# Minibinder variants against a halobacterial sulfur carrier

The binder covered a strand-rich face of the molybdopterin synthase sulfur carrier subunit from Halobacteria. Aromatic and methionine side chains lay exposed there, bordered by charged residues and by a C-terminal tail ending in two glycines.

Target sequence: MDVTVYGPLRAATEAKTVEVTVDGDTVGAVITAFVDAYPRAESQLVDEGGDLRPSVRVMVDGDSADRDERVPPDATIELFPAMRGG

Starting minibinder, 91 residues: GPTVTITLESGKVIEKKMSSEAPRIAGVTITRSGDTVSATATSKKGRTATKTYTDEVLRENGDENPENPDEDDAIDLAAQAIMLLEYLENQ

Modelled complex:
Amino acid sequence: MDVTVYGPLRAATEAKTVEVTVDGDTVGAVITAFVDAYPRAESQLVDEGGDLRPSVRVMVDGDSADRDERVPPDATIELFPAMRGG
Amino acid sequence: GPTVTITLESGKVIEKKMSSEAPRIAGVTITRSGDTVSATATSKKGRTATKTYTDEVLRENGDENPENPDEDDAIDLAAQAIMLLEYLENQ
Repeated sequence: MDVTVYGPLRAATEAKTVEVTVDGDTVGAVITAFVDAYPRAESQLVDEGGDLRPSVRVMVDGDSADRDERVPPDATIELFPAMRGG
Repeated sequence: GPTVTITLESGKVIEKKMSSEAPRIAGVTITRSGDTVSATATSKKGRTATKTYTDEVLRENGDENPENPDEDDAIDLAAQAIMLLEYLENQ
């Protein structure tokens, strides 16, 4: 599954788009797989309790999606962390 | 689905599907003043929200060339302004 990242997430991935193997079909499963692949991104996406930070926006095919929403198999996933200093 | 129109100071226009609220958004403009960049999102009712960043902050956020933002950098700035606009309109 291809995941496109913005802002400071690009420092963790060193790329604009990365392929992530996801075990599941929800936004939460995508986030879990992404953080497992790129541990340096964890604090930018989730809090200490593992919940998605409210400043993070996840887009599935251009629409905002919540953690429990299903991700179609051919969806475009985009991750927007909060920009620091704003 | 509906797109948001992003206009850069150069006159370049980017159309991007980046909000389910896009029909209520008139557009986003990105402007530069010295070493700062501002993204202003405007609703169709005329409310505005502006996020302003220095070049130093943009580099800390992974924009290695903030004076010449590429398309993805412009989309990122627009998303920040849109998030603020949506917050203000939903209070």

All complexes were modelled, and every binding outcome was a prediction, not a measurement. Each design was built on the best so far, the incumbent, and compared with it.

## Ser19Lys, Ser20Asp and Ala26Lys

With lysine in place of Ser19 and Ala26, and aspartate in place of Ser20, the design was predicted to bind less avidly than the start. Binder Ser19 had made a backbone hydrogen bond to target Gly62, but the variant could not be placed reliably, leaving the cause open.

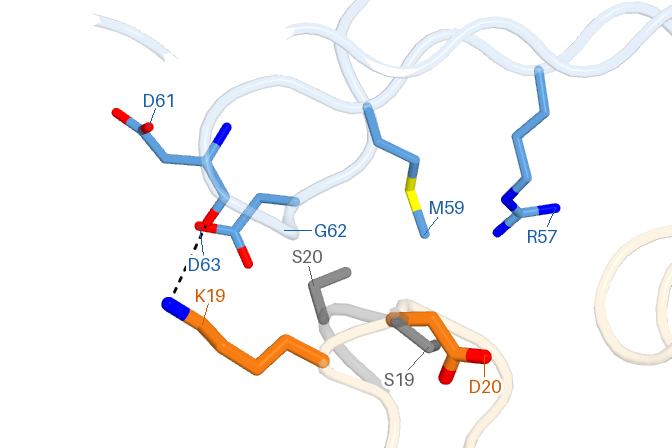
Ser19Lys and Ser20Asp near target Asp61, Gly62 and Asp63, with old side chains gray, new ones orange and target residues blue. Dashes in these pictures mark polar contacts in a single prediction; the text goes by what most predictions agree on, which may be fewer bonds.

## Lys17Phe, Gln80Gly and Ile82Gln

Phenylalanine in place of Lys17, glycine in place of Gln80 and glutamine in place of Ile82 gave a worse predicted interface, with no dependable pose. Binder Lys17 had paired with target Asp63, and Gln80 had hydrogen-bonded to the backbone of target Pro81. Losing either contact, or loosening the second helix with glycine, may have hurt.

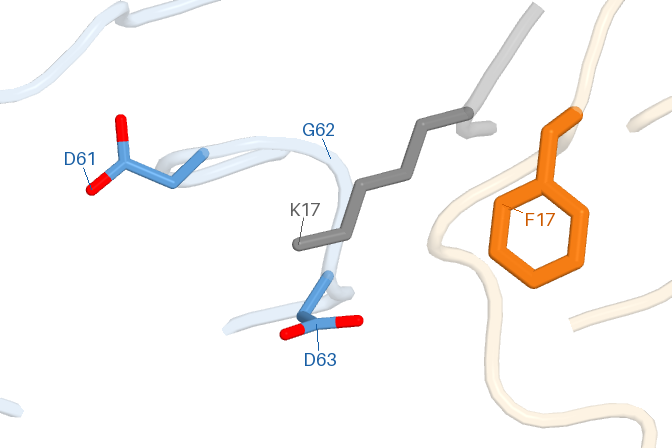
Lys17Phe, laid onto the earlier pose, beside target Asp61, Gly62 and Asp63.

## Pro2Glu, Ala26Lys and Ala79Met

Introducing glutamate in place of Pro2, lysine in place of Ala26 and methionine in place of Ala79 greatly increased predicted affinity, and all three were kept. From the second helix, alanine had reached only target Phe80; methionine also met Arg57 and Met59. The binder's 18–21 loop gained contacts too. Better packing seemed the likeliest cause, since positions 2 and 26 made no steady contact, though methionine was not tested alone.

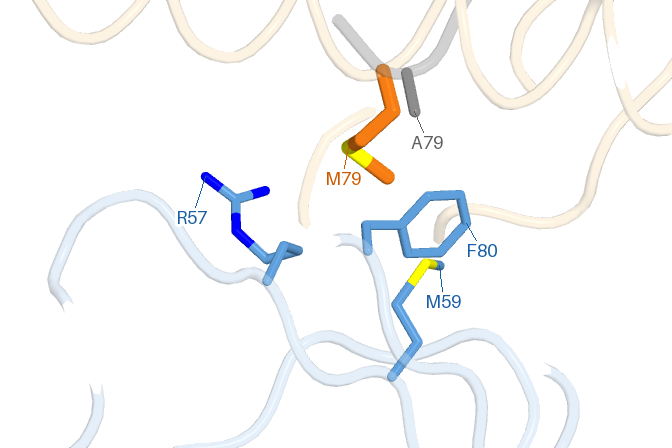
Ala79Met with target Arg57, Met59 and Phe80.

## Ile75Lys

Lysine in place of Ile75 strongly disfavored modelled binding. This second-helix isoleucine had rested on target Tyr6 and Phe80. No convincing complex emerged, perhaps because burying a charge against those rings was too costly.

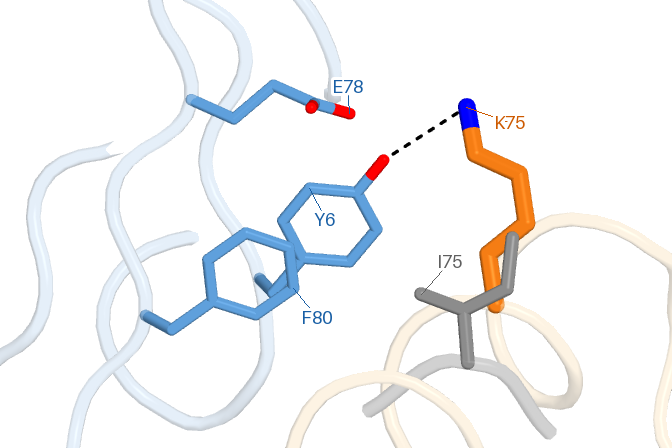
Ile75Lys with target Tyr6, Glu78 and Phe80.

## Asp72Ile

With isoleucine in place of Asp72, predicted engagement fell sharply. Early in the second helix, aspartate had touched target Tyr6 and formed salt bridges with Arg10 and Lys16. Isoleucine only grazed Arg10 and the binder shifted, suggesting that this basic patch needed a polar partner.

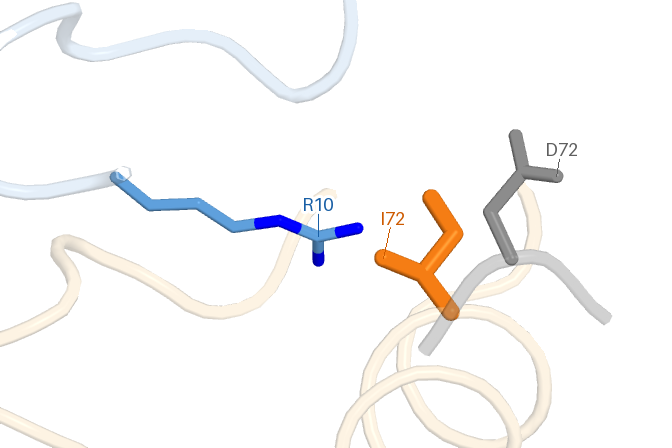
Asp72Ile near target Arg10, with the old binder laid onto the new pose.

## Asp76Tyr

With tyrosine in place of Asp76, the modelled interaction gained strength, making this the incumbent. Aspartate had contacted target Tyr6, Gly7 and Met83 from the second helix. Tyrosine extended the packing to Pro8 and Pro81 and hydrogen-bonded to the backbone of Pro81, Ala82 and Met83. A ring tipped with a hydroxyl apparently suited the tail's exposed backbone, although binder Leu77 and Gln80 stopped packing against target Met83.

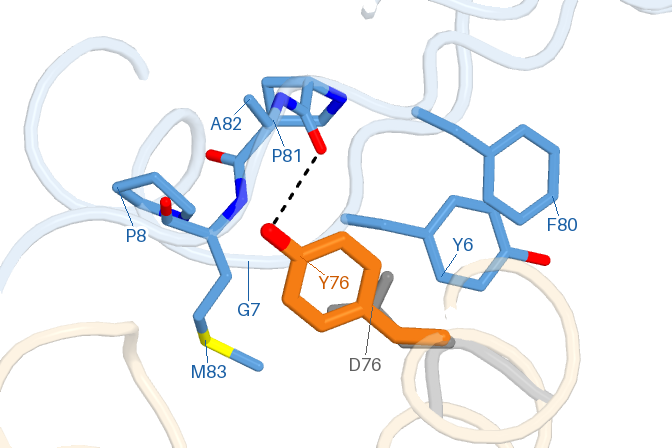
Asp76Tyr among target Tyr6, Gly7, Pro8, Pro81, Ala82 and Met83.

## Lys16Thr, Asp73Leu and Leu77Met

Carrying threonine in place of Lys16, leucine in place of Asp73 and methionine in place of Leu77, the binder was expected to bind less avidly. Salt bridges vanished from position 16 to target Glu78 and from 73 to target Arg10, while 77 still only brushed target Met83. The lost charge pairs plausibly contributed, though neither was isolated.

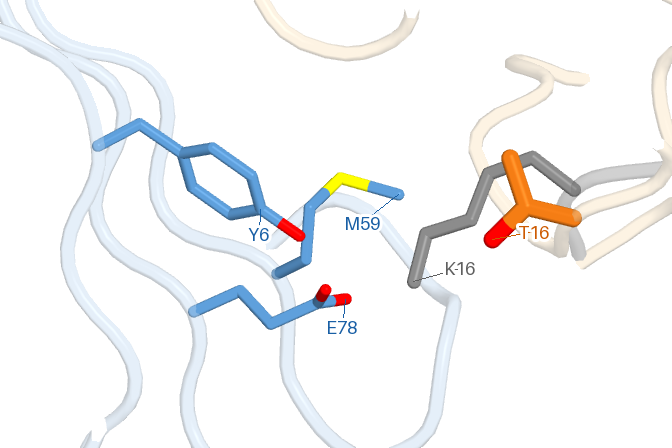
Binder Lys16Thr with target Tyr6, Met59 and Glu78.

## Ser20Asn, Asp72Phe and Tyr76Thr

Asparagine in place of Ser20, phenylalanine in place of Asp72 and threonine in place of Tyr76 made the predicted interface far worse. Asparagine still held target Ser64. Phenylalanine lay against target Thr4, Tyr6 and Lys16 but forfeited the salt bridges, and threonine lost the hydrogen bonds to the tail. Both losses probably mattered.

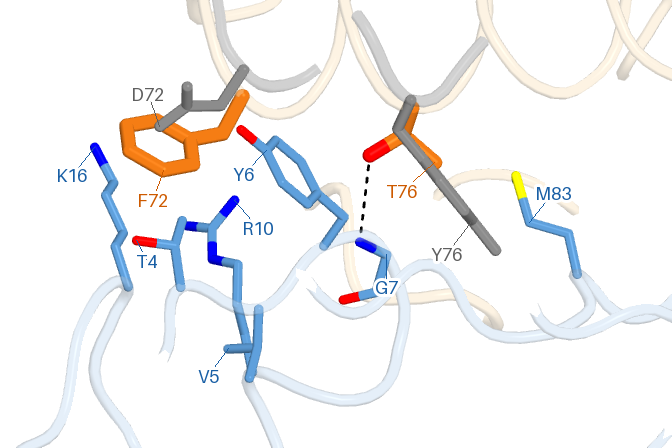
Tyr76Thr and Asp72Phe with target Thr4, Tyr6, Gly7, Lys16 and Met83.

## Glu2Pro, Asp63Ile and Asp72Asn

Introducing proline in place of Glu2, isoleucine in place of Asp63 and asparagine in place of Asp72 increased the binder's predicted affinity, and all were carried forward. Asparagine hydrogen-bonded to target Arg10 and the Val5 backbone while lying against Tyr6 and Lys16, suggesting that polarity could serve without charge. The restored proline made no steady contact and isoleucine only skimmed target Met83, but credit could not be apportioned.

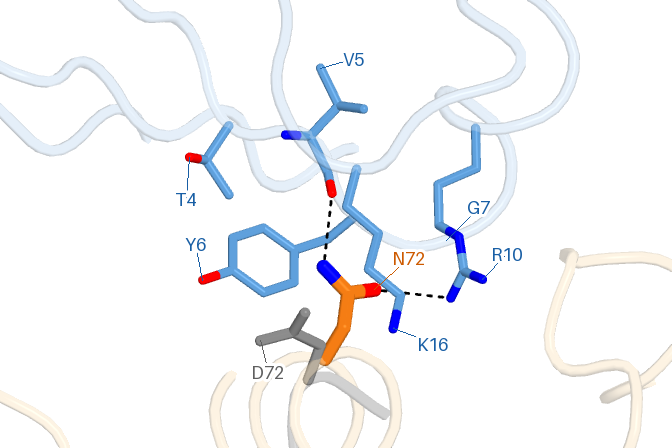
Asp72Asn with target Val5, Tyr6, Arg10 and Lys16.

## Asp70Ser

Serine in place of Asp70 was about neutral for predicted binding, so the incumbent stayed. This loop position lost its salt bridge to target Lys16, which appeared dispensable.

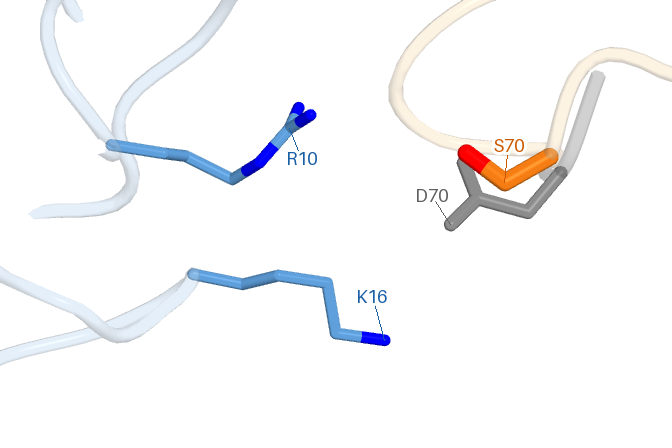
Asp70Ser near target Arg10 and Lys16.

## Glu64Ala

With alanine in place of Glu64, computed engagement was comparable, and the mutation was not kept. Neither side chain made steady contact with the target from this loop.

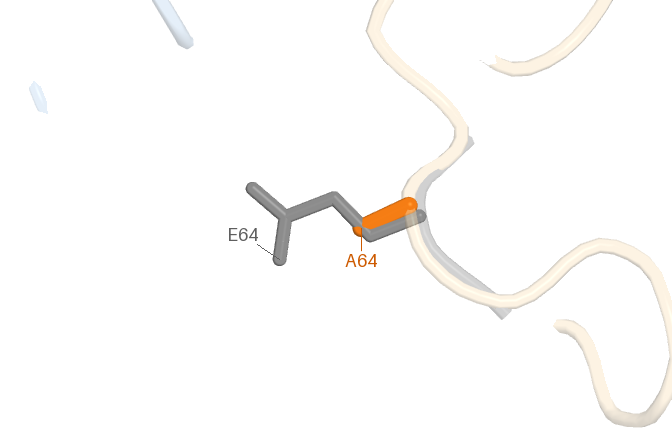
Glu64Ala, with no target residue close enough to draw.

## Asp70Glu

With glutamate in place of Asp70, the modelled interaction kept roughly its strength. The longer acid preserved the bridge to target Lys16, and binder Tyr53 reached target Gly86, without evident benefit. Aspartate stayed.

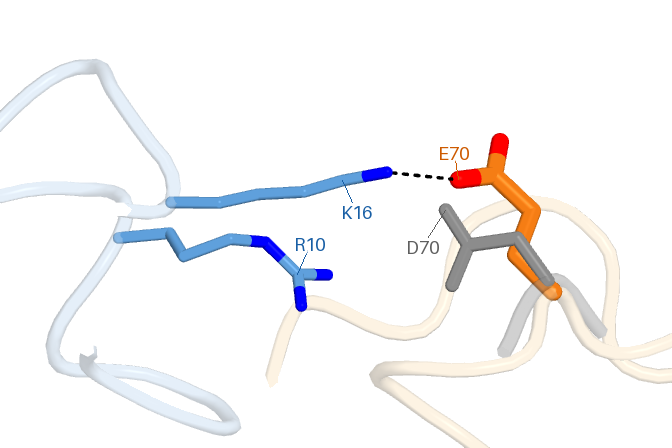
Asp70Glu near target Arg10 and Lys16.

## Glu21Leu, Asn61Asp and Met79Tyr

With leucine in place of Glu21, aspartate in place of Asn61 and tyrosine in place of Met79, the design was predicted to bind far less avidly. Leucine surrendered the loop's polar links to target Arg57 and Ser64. Aspartate, in the first helix, traded a hydrogen bond to the backbone of target Arg84 for a salt bridge with it. Tyrosine kept target Arg57 and Phe80 but lost Met59, perhaps fitting less well than flexible methionine. Any of these could have contributed.

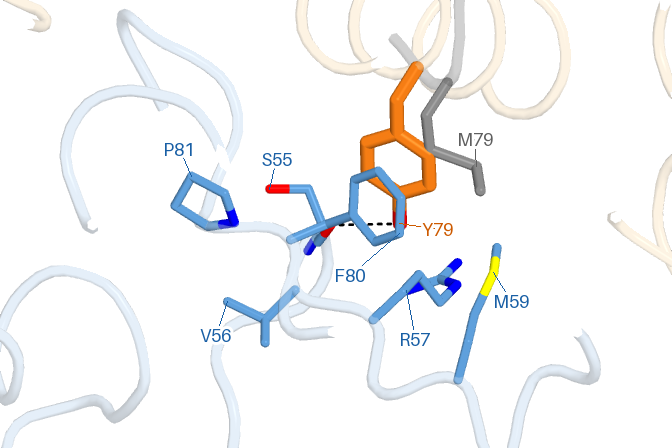
Met79Tyr with target Arg57, Met59 and Phe80.

## Lys17Arg

Arginine in place of Lys17 gave an about equal predicted interface and was not retained. From the second strand it still bonded to the backbone of target Asp61; the lost packing against Gly62 seemed unimportant.

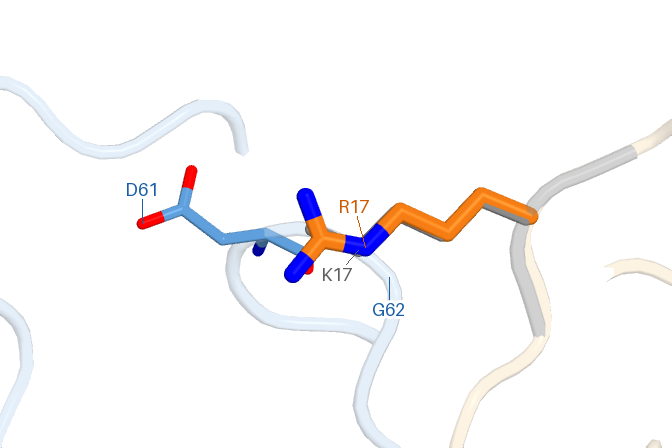
Lys17Arg beside target Asp61 and Gly62.

## Ser19Asn

Introducing asparagine in place of Ser19 left predicted affinity essentially unchanged, and serine stayed. Asparagine added hydrogen bonds to target Asp61 and Asp63. These were possibly offset as binder Lys17 lost its bond to target Asp61 and binder Met79 left target Met59.

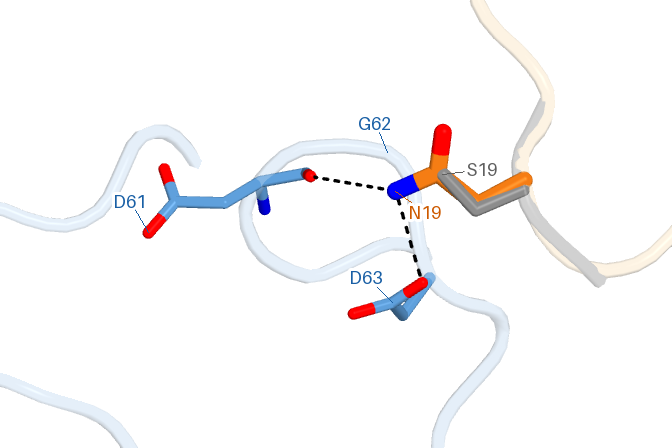
Ser19Asn beside target Asp61, Gly62 and Asp63.

## Tyr53Arg, Gly62Leu and Ile75Tyr

In the binder, arginine in place of Tyr53, leucine in place of Gly62 and tyrosine in place of Ile75 strongly disfavored predicted binding. Tyr53 had leaned on target Met83, and Ile75 on target Tyr6 and Phe80. Added charge or bulk might have spoiled that packing, but there was no trustworthy pose to check.

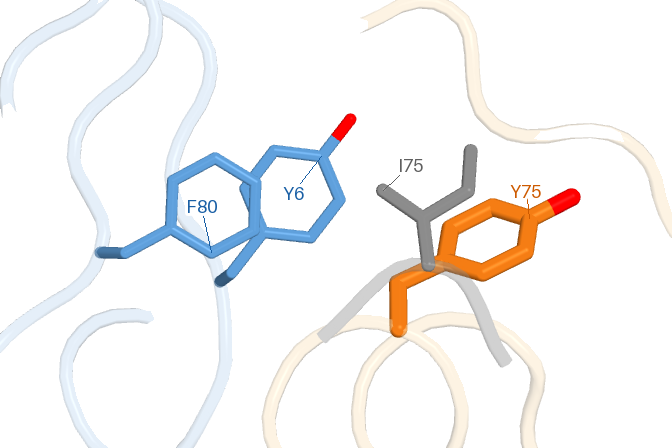
Ile75Tyr with target Tyr6 and Phe80.

## Lys17Leu, Ser20Asp and Lys51Arg

With leucine in place of Lys17, aspartate in place of Ser20 and arginine in place of Lys51, predicted engagement was comparable, and the incumbent stood. Leucine kept target Gly62 but lost the Asp61 bond. Aspartate held target Ser64 despite the like charge of nearby Asp63, and position 51 remained outside the interface.

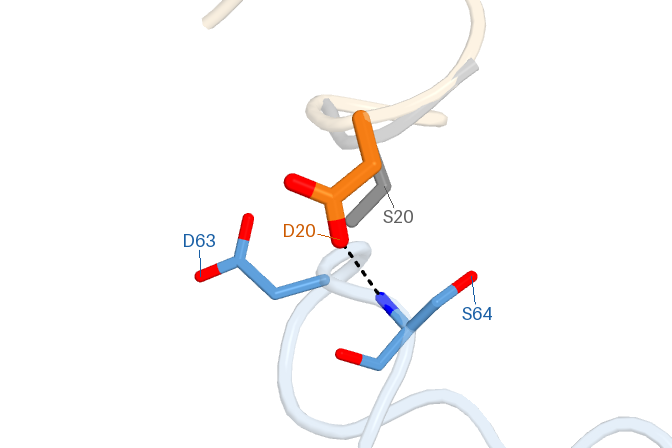
Ser20Asp beside target Asp63 and Ser64.

## Lys17Asn, Tyr53Phe and Asp73Gln

With asparagine in place of Lys17, phenylalanine in place of Tyr53 and glutamine in place of Asp73, the computed interaction held about level, and none was kept. Phenylalanine still covered target Met83, so the hydroxyl seemed unnecessary. So did the lost links from position 17 to target Asp61 and from 73 to target Arg10.

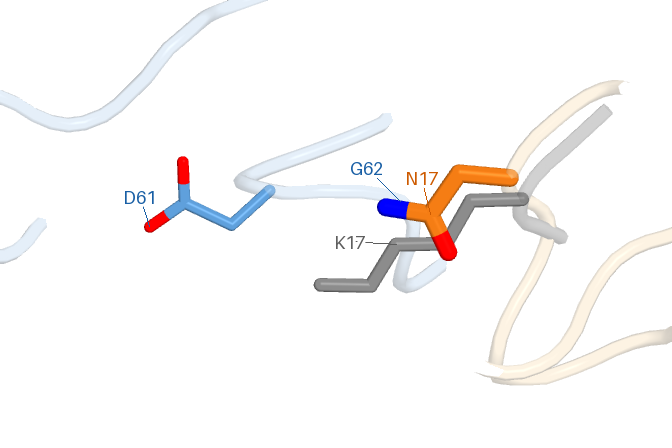
Lys17Asn beside target Asp61 and Gly62.

## Ser19Asn, Asn61Tyr and Glu86Asp

With asparagine in place of Ser19, tyrosine in place of Asn61 and aspartate in place of Glu86, the design was expected to bind about as well as the incumbent, which remained. Tyrosine maintained contact with target Met83 and Arg84, and aspartate preserved the salt bridge to target Arg57. Asparagine again added hydrogen bonds while contacts elsewhere lapsed.

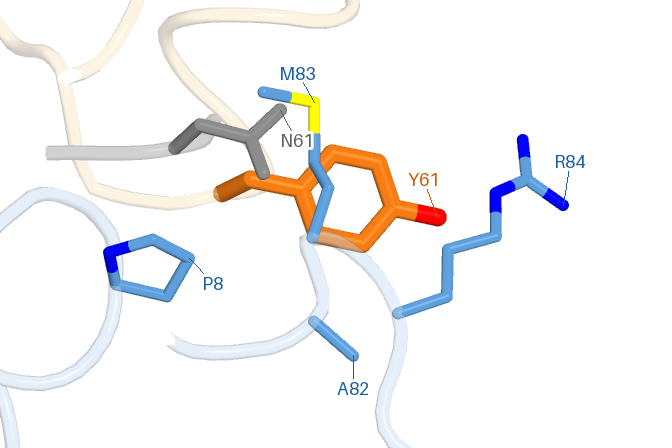
Asn61Tyr with target Pro8, Ala82, Met83 and Arg84.

## The design with Lys26, Ile63, Asn72, Tyr76 and Met79

The best design carried these five changes and was predicted to bind far better than the start, through a confidently modelled interface.

Final sequence: GPTVTITLESGKVIEKKMSSEAPRIKGVTITRSGDTVSATATSKKGRTATKTYTDEVLRENGIENPENPDENDAIYLAMQAIMLLEYLENQ

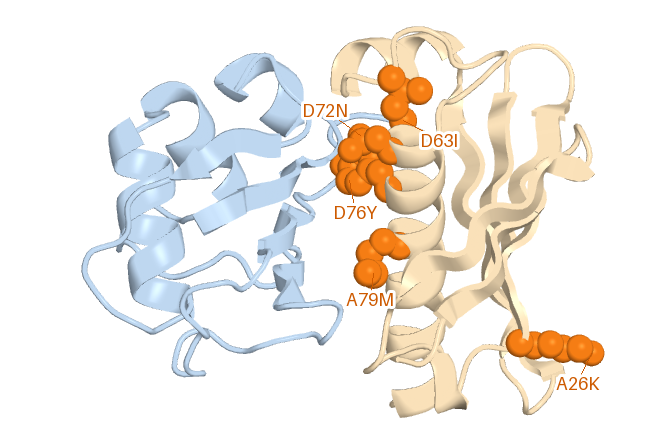
The whole final complex, target pale blue and binder pale orange, with side chains that differ from the start as orange spheres.

The predictions favored an interface carried by the binder's second helix. They preferred a small hydrogen-bonding side chain at 72 beside target Arg10, isoleucine at 75 on target Tyr6 and Phe80, tyrosine at 76 reaching the tail's backbone, and probably flexible methionine at 79 across target Arg57, Met59 and Phe80. Salt bridges from binder Lys16 to target Glu78 and binder Glu21 to target Arg57 looked worth keeping, though they were tested only in combinations.

Binder positions 17, 64 and 70 tolerated substitutions without predicted gain, and extra hydrogen bonds at 19 bought nothing. The models argued most directly against a hydrophobe at 72 or lysine at 75, and more tentatively against aromatic bulk at 75 or 79 and a short side chain at 76.